# Editing a minibinder against a DUF488 protein

The target was a DUF488 domain-containing protein from Agricanvirus, possibly a single domain of it. The starting design was a helical minibinder of 91 residues.

Target sequence: MNVWTLQIARWKLAKERNIAFLDTTVKSAKEYAFLAPTWKMVMEHKQGSLSDTGYTQLYYELLRARYRENRQPFLKLFHDFADQDIAVACFCTPGHFCHRHLLVDILRAIAVSEHIPFCYKGELTLGEHVT

Starting binder sequence: SPESAEEVDDFMEALVERGMSASEILRLLERKFPGFARELAEVLSERQLVLMVEVYILFMNGEHEAAGEVYERLSPEAQRAFLEYMEMINS

Predicted structure:
């Protein structure tokens, strides 16, 4: 599994490079909504009542709980994209704190547990070449 | 803005679910949240406002390719406004 992170506004970079675009945001994700944070934790973080560290812990706990309850969406993701790079996407400005970077850590941990090769390729930007 | 972005988005989501057009949604937004609409109209043309609502509709319906094509027709100011709004109400 090869994974990029992407700000959604840059979706054309993914399309041009044949990288699968995955919307992981709370309100607009469809197929990949199981990867989205909760709206509550997003709002608490924006309001300043939840720290980056607190958000990170809650997001990891959330995704680990979802995986334990039902592994199949995660395994399907790895199977479907074995031969195609993916970009996990949200609206957060590049350089801002965002769940898309935390999601890379979760996917890596699951891939290790499932004995699946995993590579994080970085944030998808204009200056990067397709490997 | 004088209106909460969350209140505006609850209204917008309901109208998208009802299948309303971008022009219809913009007219209803202008009536329900005139302060929000006026602030946008001070920097954006009516054509740009309609296009921006179309990007929102397409994106919220999961039509990412079509949304991206319309997004590229926005002025830089409209693109910035759209991304700022979306970052506030969806992450």
């Amino acid at each position: 599994m090869n994974v990029w992170t992407l700000q959604i506004a840059r979706w054309k970079l993914a399309k041009e490079r044949n990288i699968a675009f995955l919307d992981t945001t709370v309100k607009s994700a469809k197929e990949y909504a199981f990867l989205a944070p909760t709206w509550k934790m997003v709002m608490e973080h924006k309001q300043g009542s939840l720290s980056d560290t607190g958000y990170t812990q809650l997001y990891y706990e959330l995704l680990r709980a979802r995986y334990r309850e039902n592994r199949q969406p995660f395994l399907k993701l790895f199977h479907d994209f074995a031969d195609q790079d993916i970009a996990v996407a949200c609206f957060c400005t590049p350089g801002h704190f965002c769940h898309r970077h935390l999601l890379v850590d979760i996917l890596r941990a699951i891939a290790v547990s499932e004995h699946i090769p995993f590579c994080y390729k970085g944030e998808l930007t204009l200056g990067e070449h397709v490997t | 803005s004088p209106e909460s972005a969350e209140e505006v988005d609850d209204f917008m989501e309901a109208l998208v679910e009802r299948g309303m057009s971008a022009s219809e949604i913009l007219r209803l937004l202008e009536r329900k949240f005139p302060g929000f609409a006026r602030e946008l109209a001070e920097v954006l043309s009516e054509r740009q406002l309609v296009l921006m609502v179309e990007v929102y509709i397409l994106f919220m319906n999961g039509e990412h390719e079509a949304a991206g094509e319309v997004y590229e027709r926005l002025s830089p100011e409209a693109q910035r406004a759209f991304l700022e709004y979306m970052e506030m109400i969806n992450s």

The structures and outcomes here come from a prediction model, and real binding may differ.

The binder's first helix lay by target W39 and K27, while helices 4 and 5 met a surface including target I8, W11, F21 and D23. Helix 6 rested against target F91, and the binder's tail hydrogen-bonded to the target loop from T25 to S28. Each design was made from the running best, initially this starting design.

## 1. G62Q+N90Y

The verdict on G62Q+N90Y was a large predicted loss. Binder G62 had only grazed target K30, whereas binder N90 had hydrogen-bonded to target T25, S28 and the backbone between them. The variant could not be placed reliably, so its contacts were unknown. Tyrosine may have been too bulky for that loop, but the two edits could not be separated. Both were dropped.

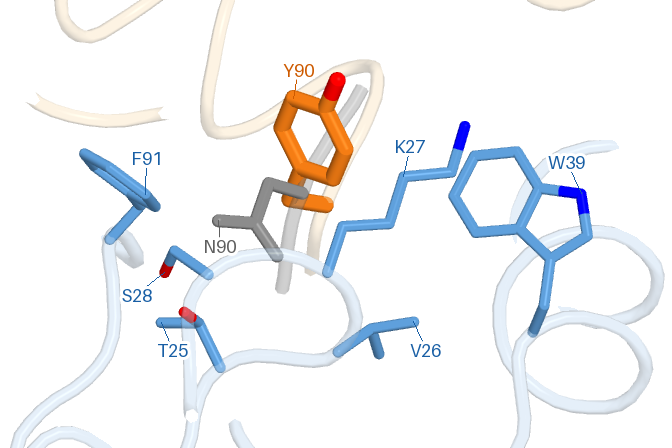
N90Y, with the old side chain in gray, the new one in orange, and target residues including T25, K27, S28 and F91 in blue. In every panel, a dashed line is a polar contact in that particular model; a bond that most other predictions lack is treated as absent in the text.

## 2. I89D

With I89D, predicted binding weakened. In helix 6, binder I89 had made a backbone hydrogen bond to target K27. Aspartate lay against target K27 and W39 without forming a salt bridge, and binder E6 lost its bond to W39. A charge beside an aromatic ring, with no partner to offset it, may have been costly. Isoleucine stayed.

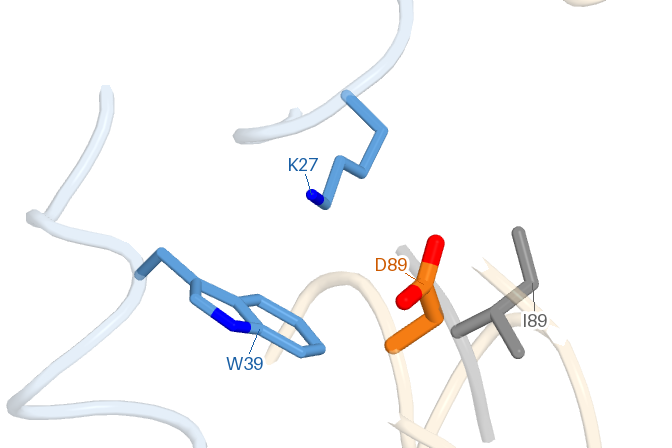
I89D beside target K27 and W39.

## 3. D9R

D9R was predicted to be an affinity-reducing change. Binder D9, in helix 1, had formed a salt bridge with target K27. Arginine touched target K27 and W39 but brought two positive charges together, and the hydrogen bonds from binder E6 and I89 disappeared. Repulsion was the likely problem, and the edit was discarded.

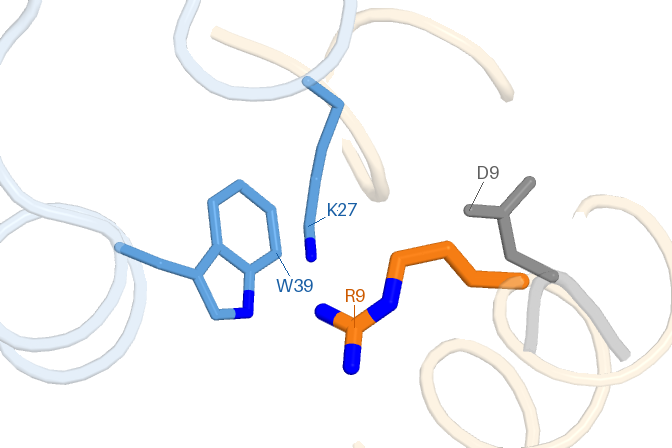
D9R with target K27 and W39.

## 4. E6F

Predicted affinity improved after E6F. Binder E6, in helix 1, had offered a hydrogen bond to target W39. Phenylalanine instead settled against target W39, M43 and Q47, and binder M88 picked up contact with target K46. Covering tryptophan and methionine with a nonpolar ring was probably worth more than the lost bond. This became the running best.

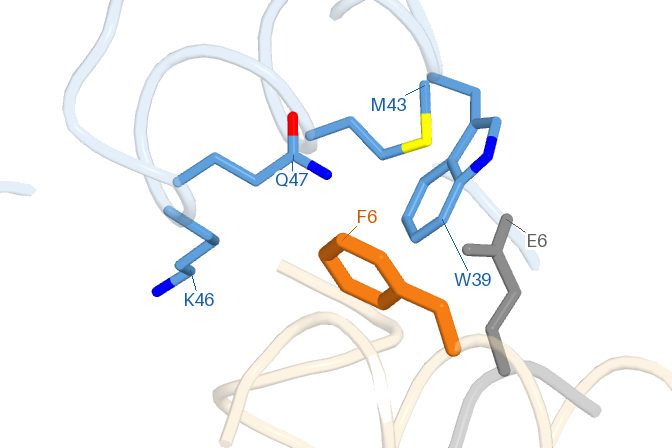
E6F with target W39, M43, K46 and Q47.

## 5. S91Q

Modelled binding by the S91Q variant trailed far behind the running best. Serine, the binder's last residue, had hydrogen-bonded to target K46. Glutamine kept the backbone bond to target V26 and reached V42, Y55 and C92, but gave up that bond to K46. Binder N90 also lost its bond to target T25. The longer side chain seemed to gain contacts by disturbing its neighbours, and it was not kept.

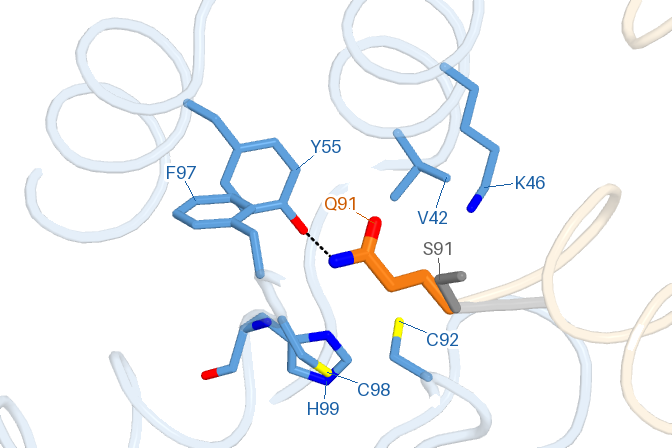
S91Q among target residues including V42, K46, Y55 and C92.

## 6. N90I

For N90I, the verdict was a large predicted loss. Isoleucine in the binder's tail still touched target T25, K27 and F91, but its side chain could make none of asparagine's hydrogen bonds. Binder S91 also lost its backbone bond to target V26. This polar loop apparently needed bonding partners, which a similarly sized hydrocarbon could not supply. Asparagine remained.

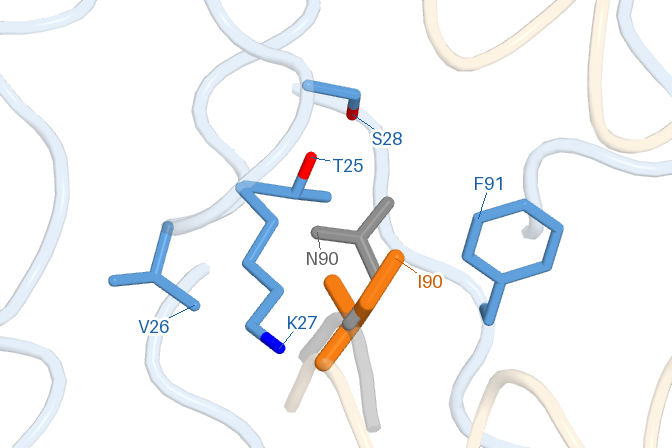
N90I at the target's T25 to S28 loop and F91.

## 7. G68L

For the G68L variant, expected binding strength grew. Binder G68, in helix 5, had hardly reached target W11. Leucine contacted target I8, W11 and F21 together, and binder E72 gained a hydrogen bond to W11. Leucine likely filled a hydrophobic space that glycine had left empty, and it also favors helices more than glycine does. The edit joined E6F in the running best.

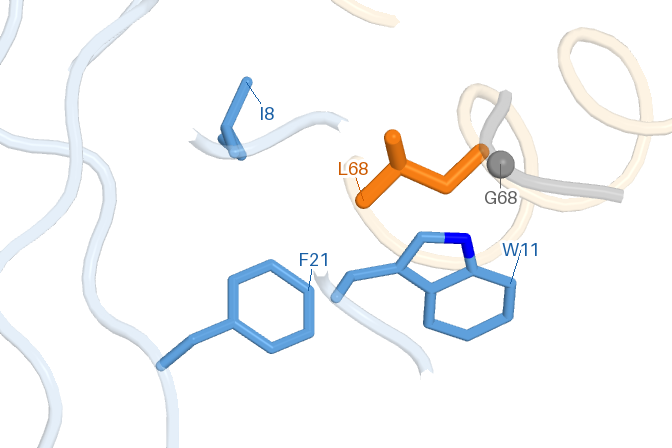
G68L with target I8, W11 and F21.

## 8. E69L

E69L came out as an affinity-neutral change in the prediction. Binder E69, in helix 5, had leaned on target W11, and leucine did the same with no new partners. A greasier side chain seemed to add little here, so glutamate stayed.

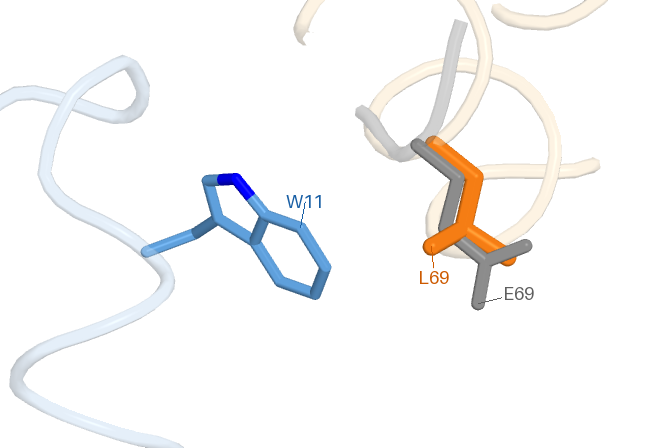
E69L beside target W11.

## 9. L68S

Computed affinity was reduced after L68S. Of binder L68's partners, target I8, W11 and F21, serine retained only W11. Binder E72 also lost its hydrogen bond to W11 and its contact with target K12. Like glycine, serine was probably too small to fill the hydrophobic space. Leucine was retained.

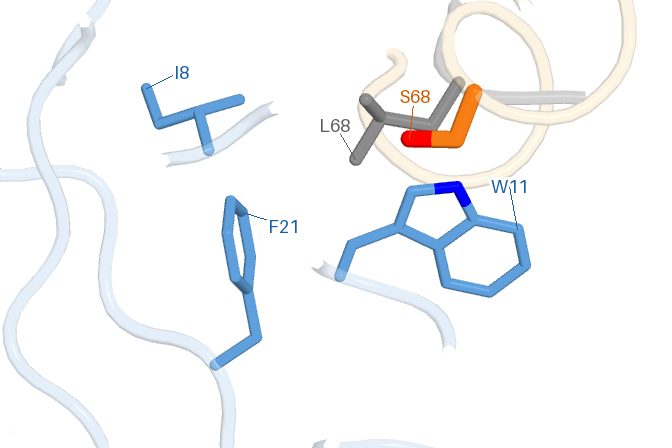
L68S with target I8, W11 and F21.

## 10. E69V

Predicted binding by the E69V variant resembled that of the running best. Valine touched target W11 just as glutamate had, and binder F6 added a contact with target K46. With glutamate, leucine and valine faring alike, binder position 69 looked tolerant. The edit was not carried forward.

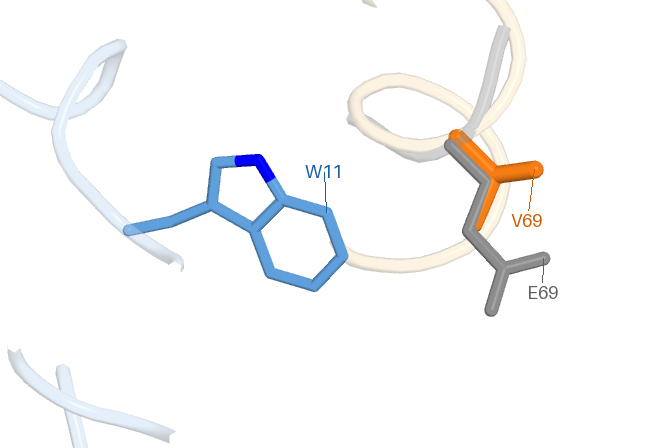
E69V beside target W11.

## 11. H64K+I89V

The verdict on H64K+I89V was a predicted gain. Binder H64, in helix 5, had hydrogen-bonded to target D23 and the backbone of S28, whereas lysine lay against target F21. At binder position 89, valine only skimmed target V26, K27 and W39, as isoleucine had in the running best. Binder F6 gained contact with target K46. These contacts did not clearly explain the gain, and neither edit could be credited alone. Both entered the running best.

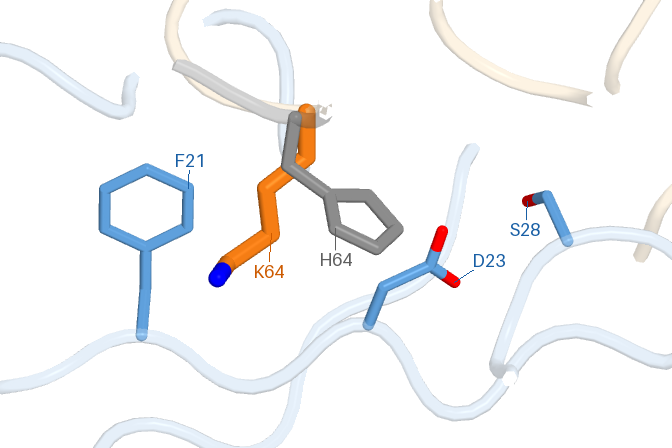
H64K with target F21, D23 and S28.

## 12. F82Y

With F82Y, modelled binding strength shrank. Both rings, in binder helix 6, made only glancing contact with target F91. Elsewhere, binder K64 traded target F21 for a salt bridge with D23, binder E65 also left F21, and binder E72 rested less on target W11. How an added hydroxyl would cause this was unclear. Phenylalanine stayed.

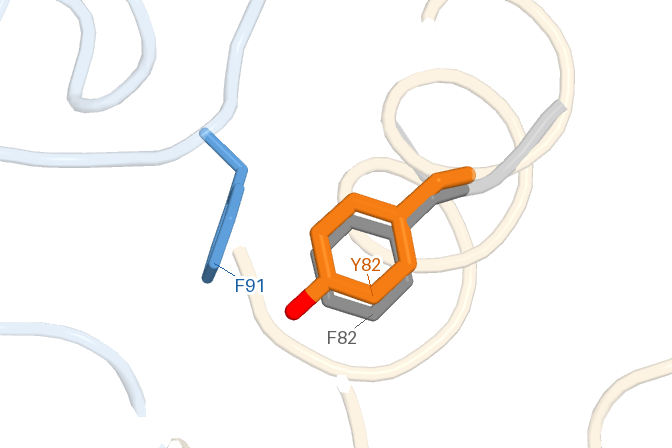
F82Y near target F91.

## 13. N61Q

N61Q was predicted to be affinity-neutral. At the end of binder helix 4, both asparagine and glutamine just brushed target K30. Lengthening an amide at the interface's edge apparently mattered little, and the running best stood.

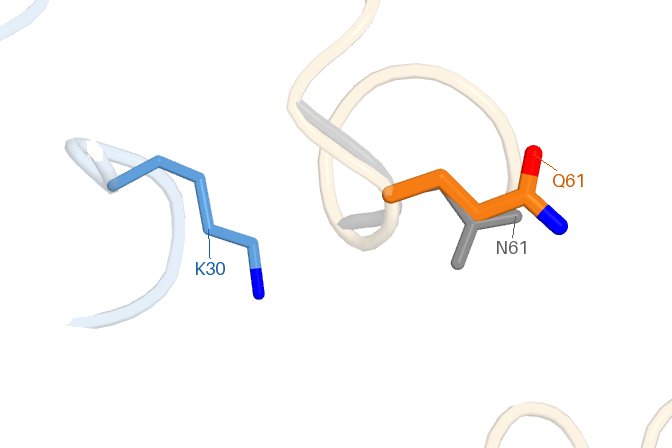
N61Q near target K30.

## 14. E72D

Expected affinity fell after E72D. Binder E72, in helix 5, had hydrogen-bonded to target W11 while lying along W11 and K12. Aspartate kept the bond and formed a salt bridge with K12, but lost the close packing against both. Binder K64 also gained a salt bridge, with target D23. Glutamate's extra methylene may have been worth more than these charge pairs, and the edit was dropped.

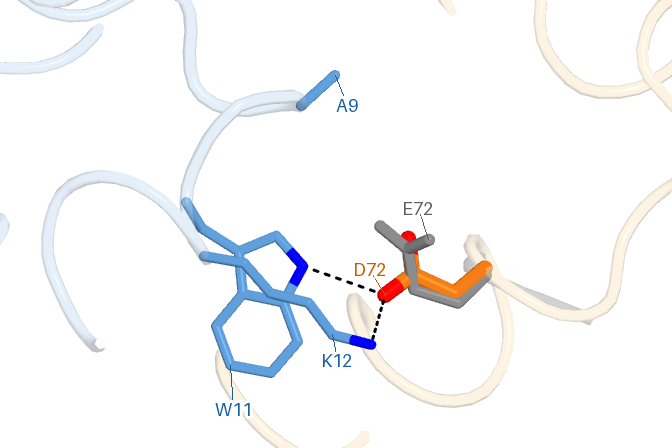
E72D with target A9, W11 and K12.

## 15. P2V

Computed binding by the P2V variant was about level with the running best. Binder P2, at the start of helix 1, had made marginal contact with target K46 and Q47, and valine had no consistent partner. There was probably little to lose here. Proline stayed.

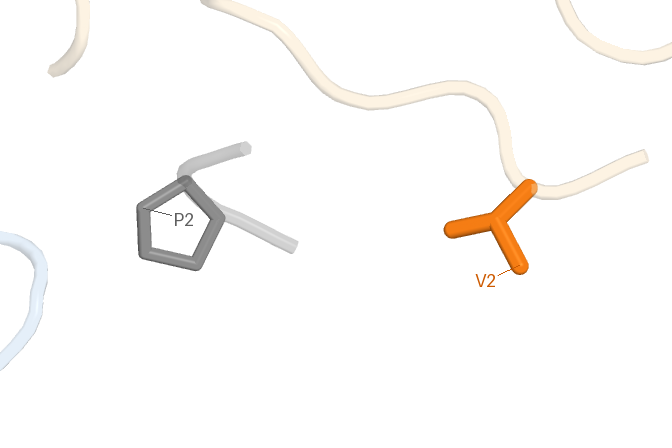
P2V, with the old binder laid onto the new pose and no target residue near enough to draw.

## 16. D9S

For D9S, the predicted verdict was neutral. Serine replaced binder D9's salt bridge to target K27 with a hydrogen bond, while binder N90 lost a bond to the backbone of target V26. Alongside the arginine result, this suggested that position 9 could do without a negative charge but suffered from a long, positive side chain. The edit was not adopted.

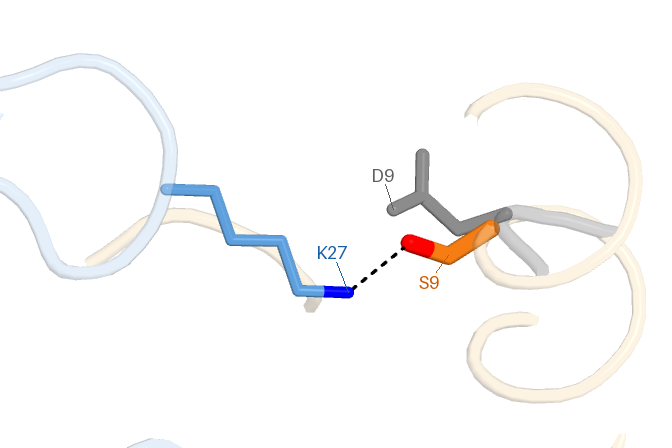
D9S beside target K27.

## 17. E87G

With E87G, predicted binding strength dropped sharply. Binder E87, in helix 6, had rested against target C92 and hydrogen-bonded to H96 and to both the side chain and backbone of T93. Glycine kept only the backbone bond to target K46, and binder L68 lost touch with target I8. Removing this polar network likely explained the loss, perhaps compounded by a looser helix. Glutamate was kept.

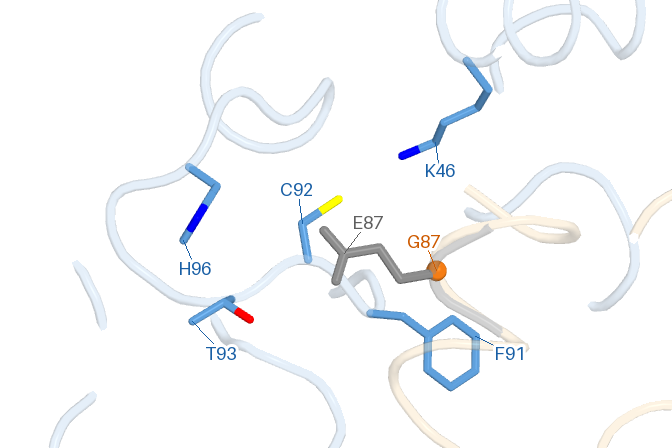
E87G with target K46, F91, C92, T93 and H96.

## What this target wants from a binder

The best design overall carried E6F+H64K+G68L+I89V. It was predicted to bind far better than the start, with a confidently modelled interface.

Final binder sequence: SPESAFEVDDFMEALVERGMSASEILRLLERKFPGFARELAEVLSERQLVLMVEVYILFMNGEKEAALEVYERLSPEAQRAFLEYMEMVNS

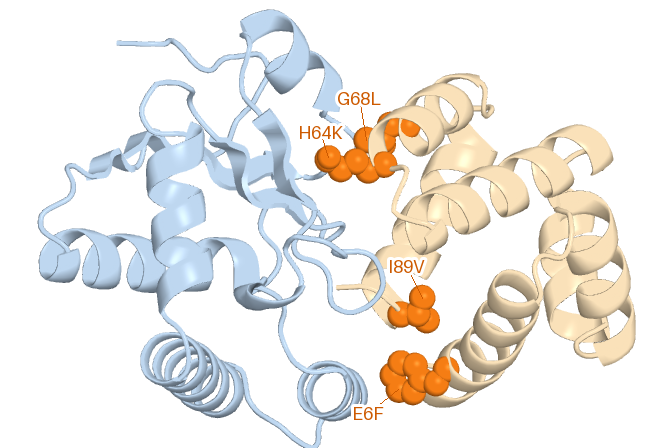
The final complex, with the target in pale blue, the binder in pale orange and the side chains that differ from the start as orange spheres.

The predictions favored substantial nonpolar side chains at two binder positions: phenylalanine at 6, against target W39 and M43, and leucine at 68, against target I8, W11 and F21. Binder F59, L83 and M86 covered target F91, though they were never varied.

Elsewhere, the predictions favored polar side chains of the right length. Binder E87 bonded to target T93 and H96, N90 to the target's T25 to S28 loop, and the small S91 to target V26 and K46. Replacing any of these brought a large predicted loss. Glutamate was preferred to aspartate at binder 72 and phenylalanine to tyrosine at 82, while K64 and V89 were supported only as a pair. Binder positions 2, 61 and 69 tolerated the edits tried, and position 9 accepted aspartate or serine.

The predictions argued against a positive charge at binder 9 facing target K27, aspartate at 89, a tiny residue at 68, and bulkier or nonpolar replacements in the binder's hydrogen-bonded tail.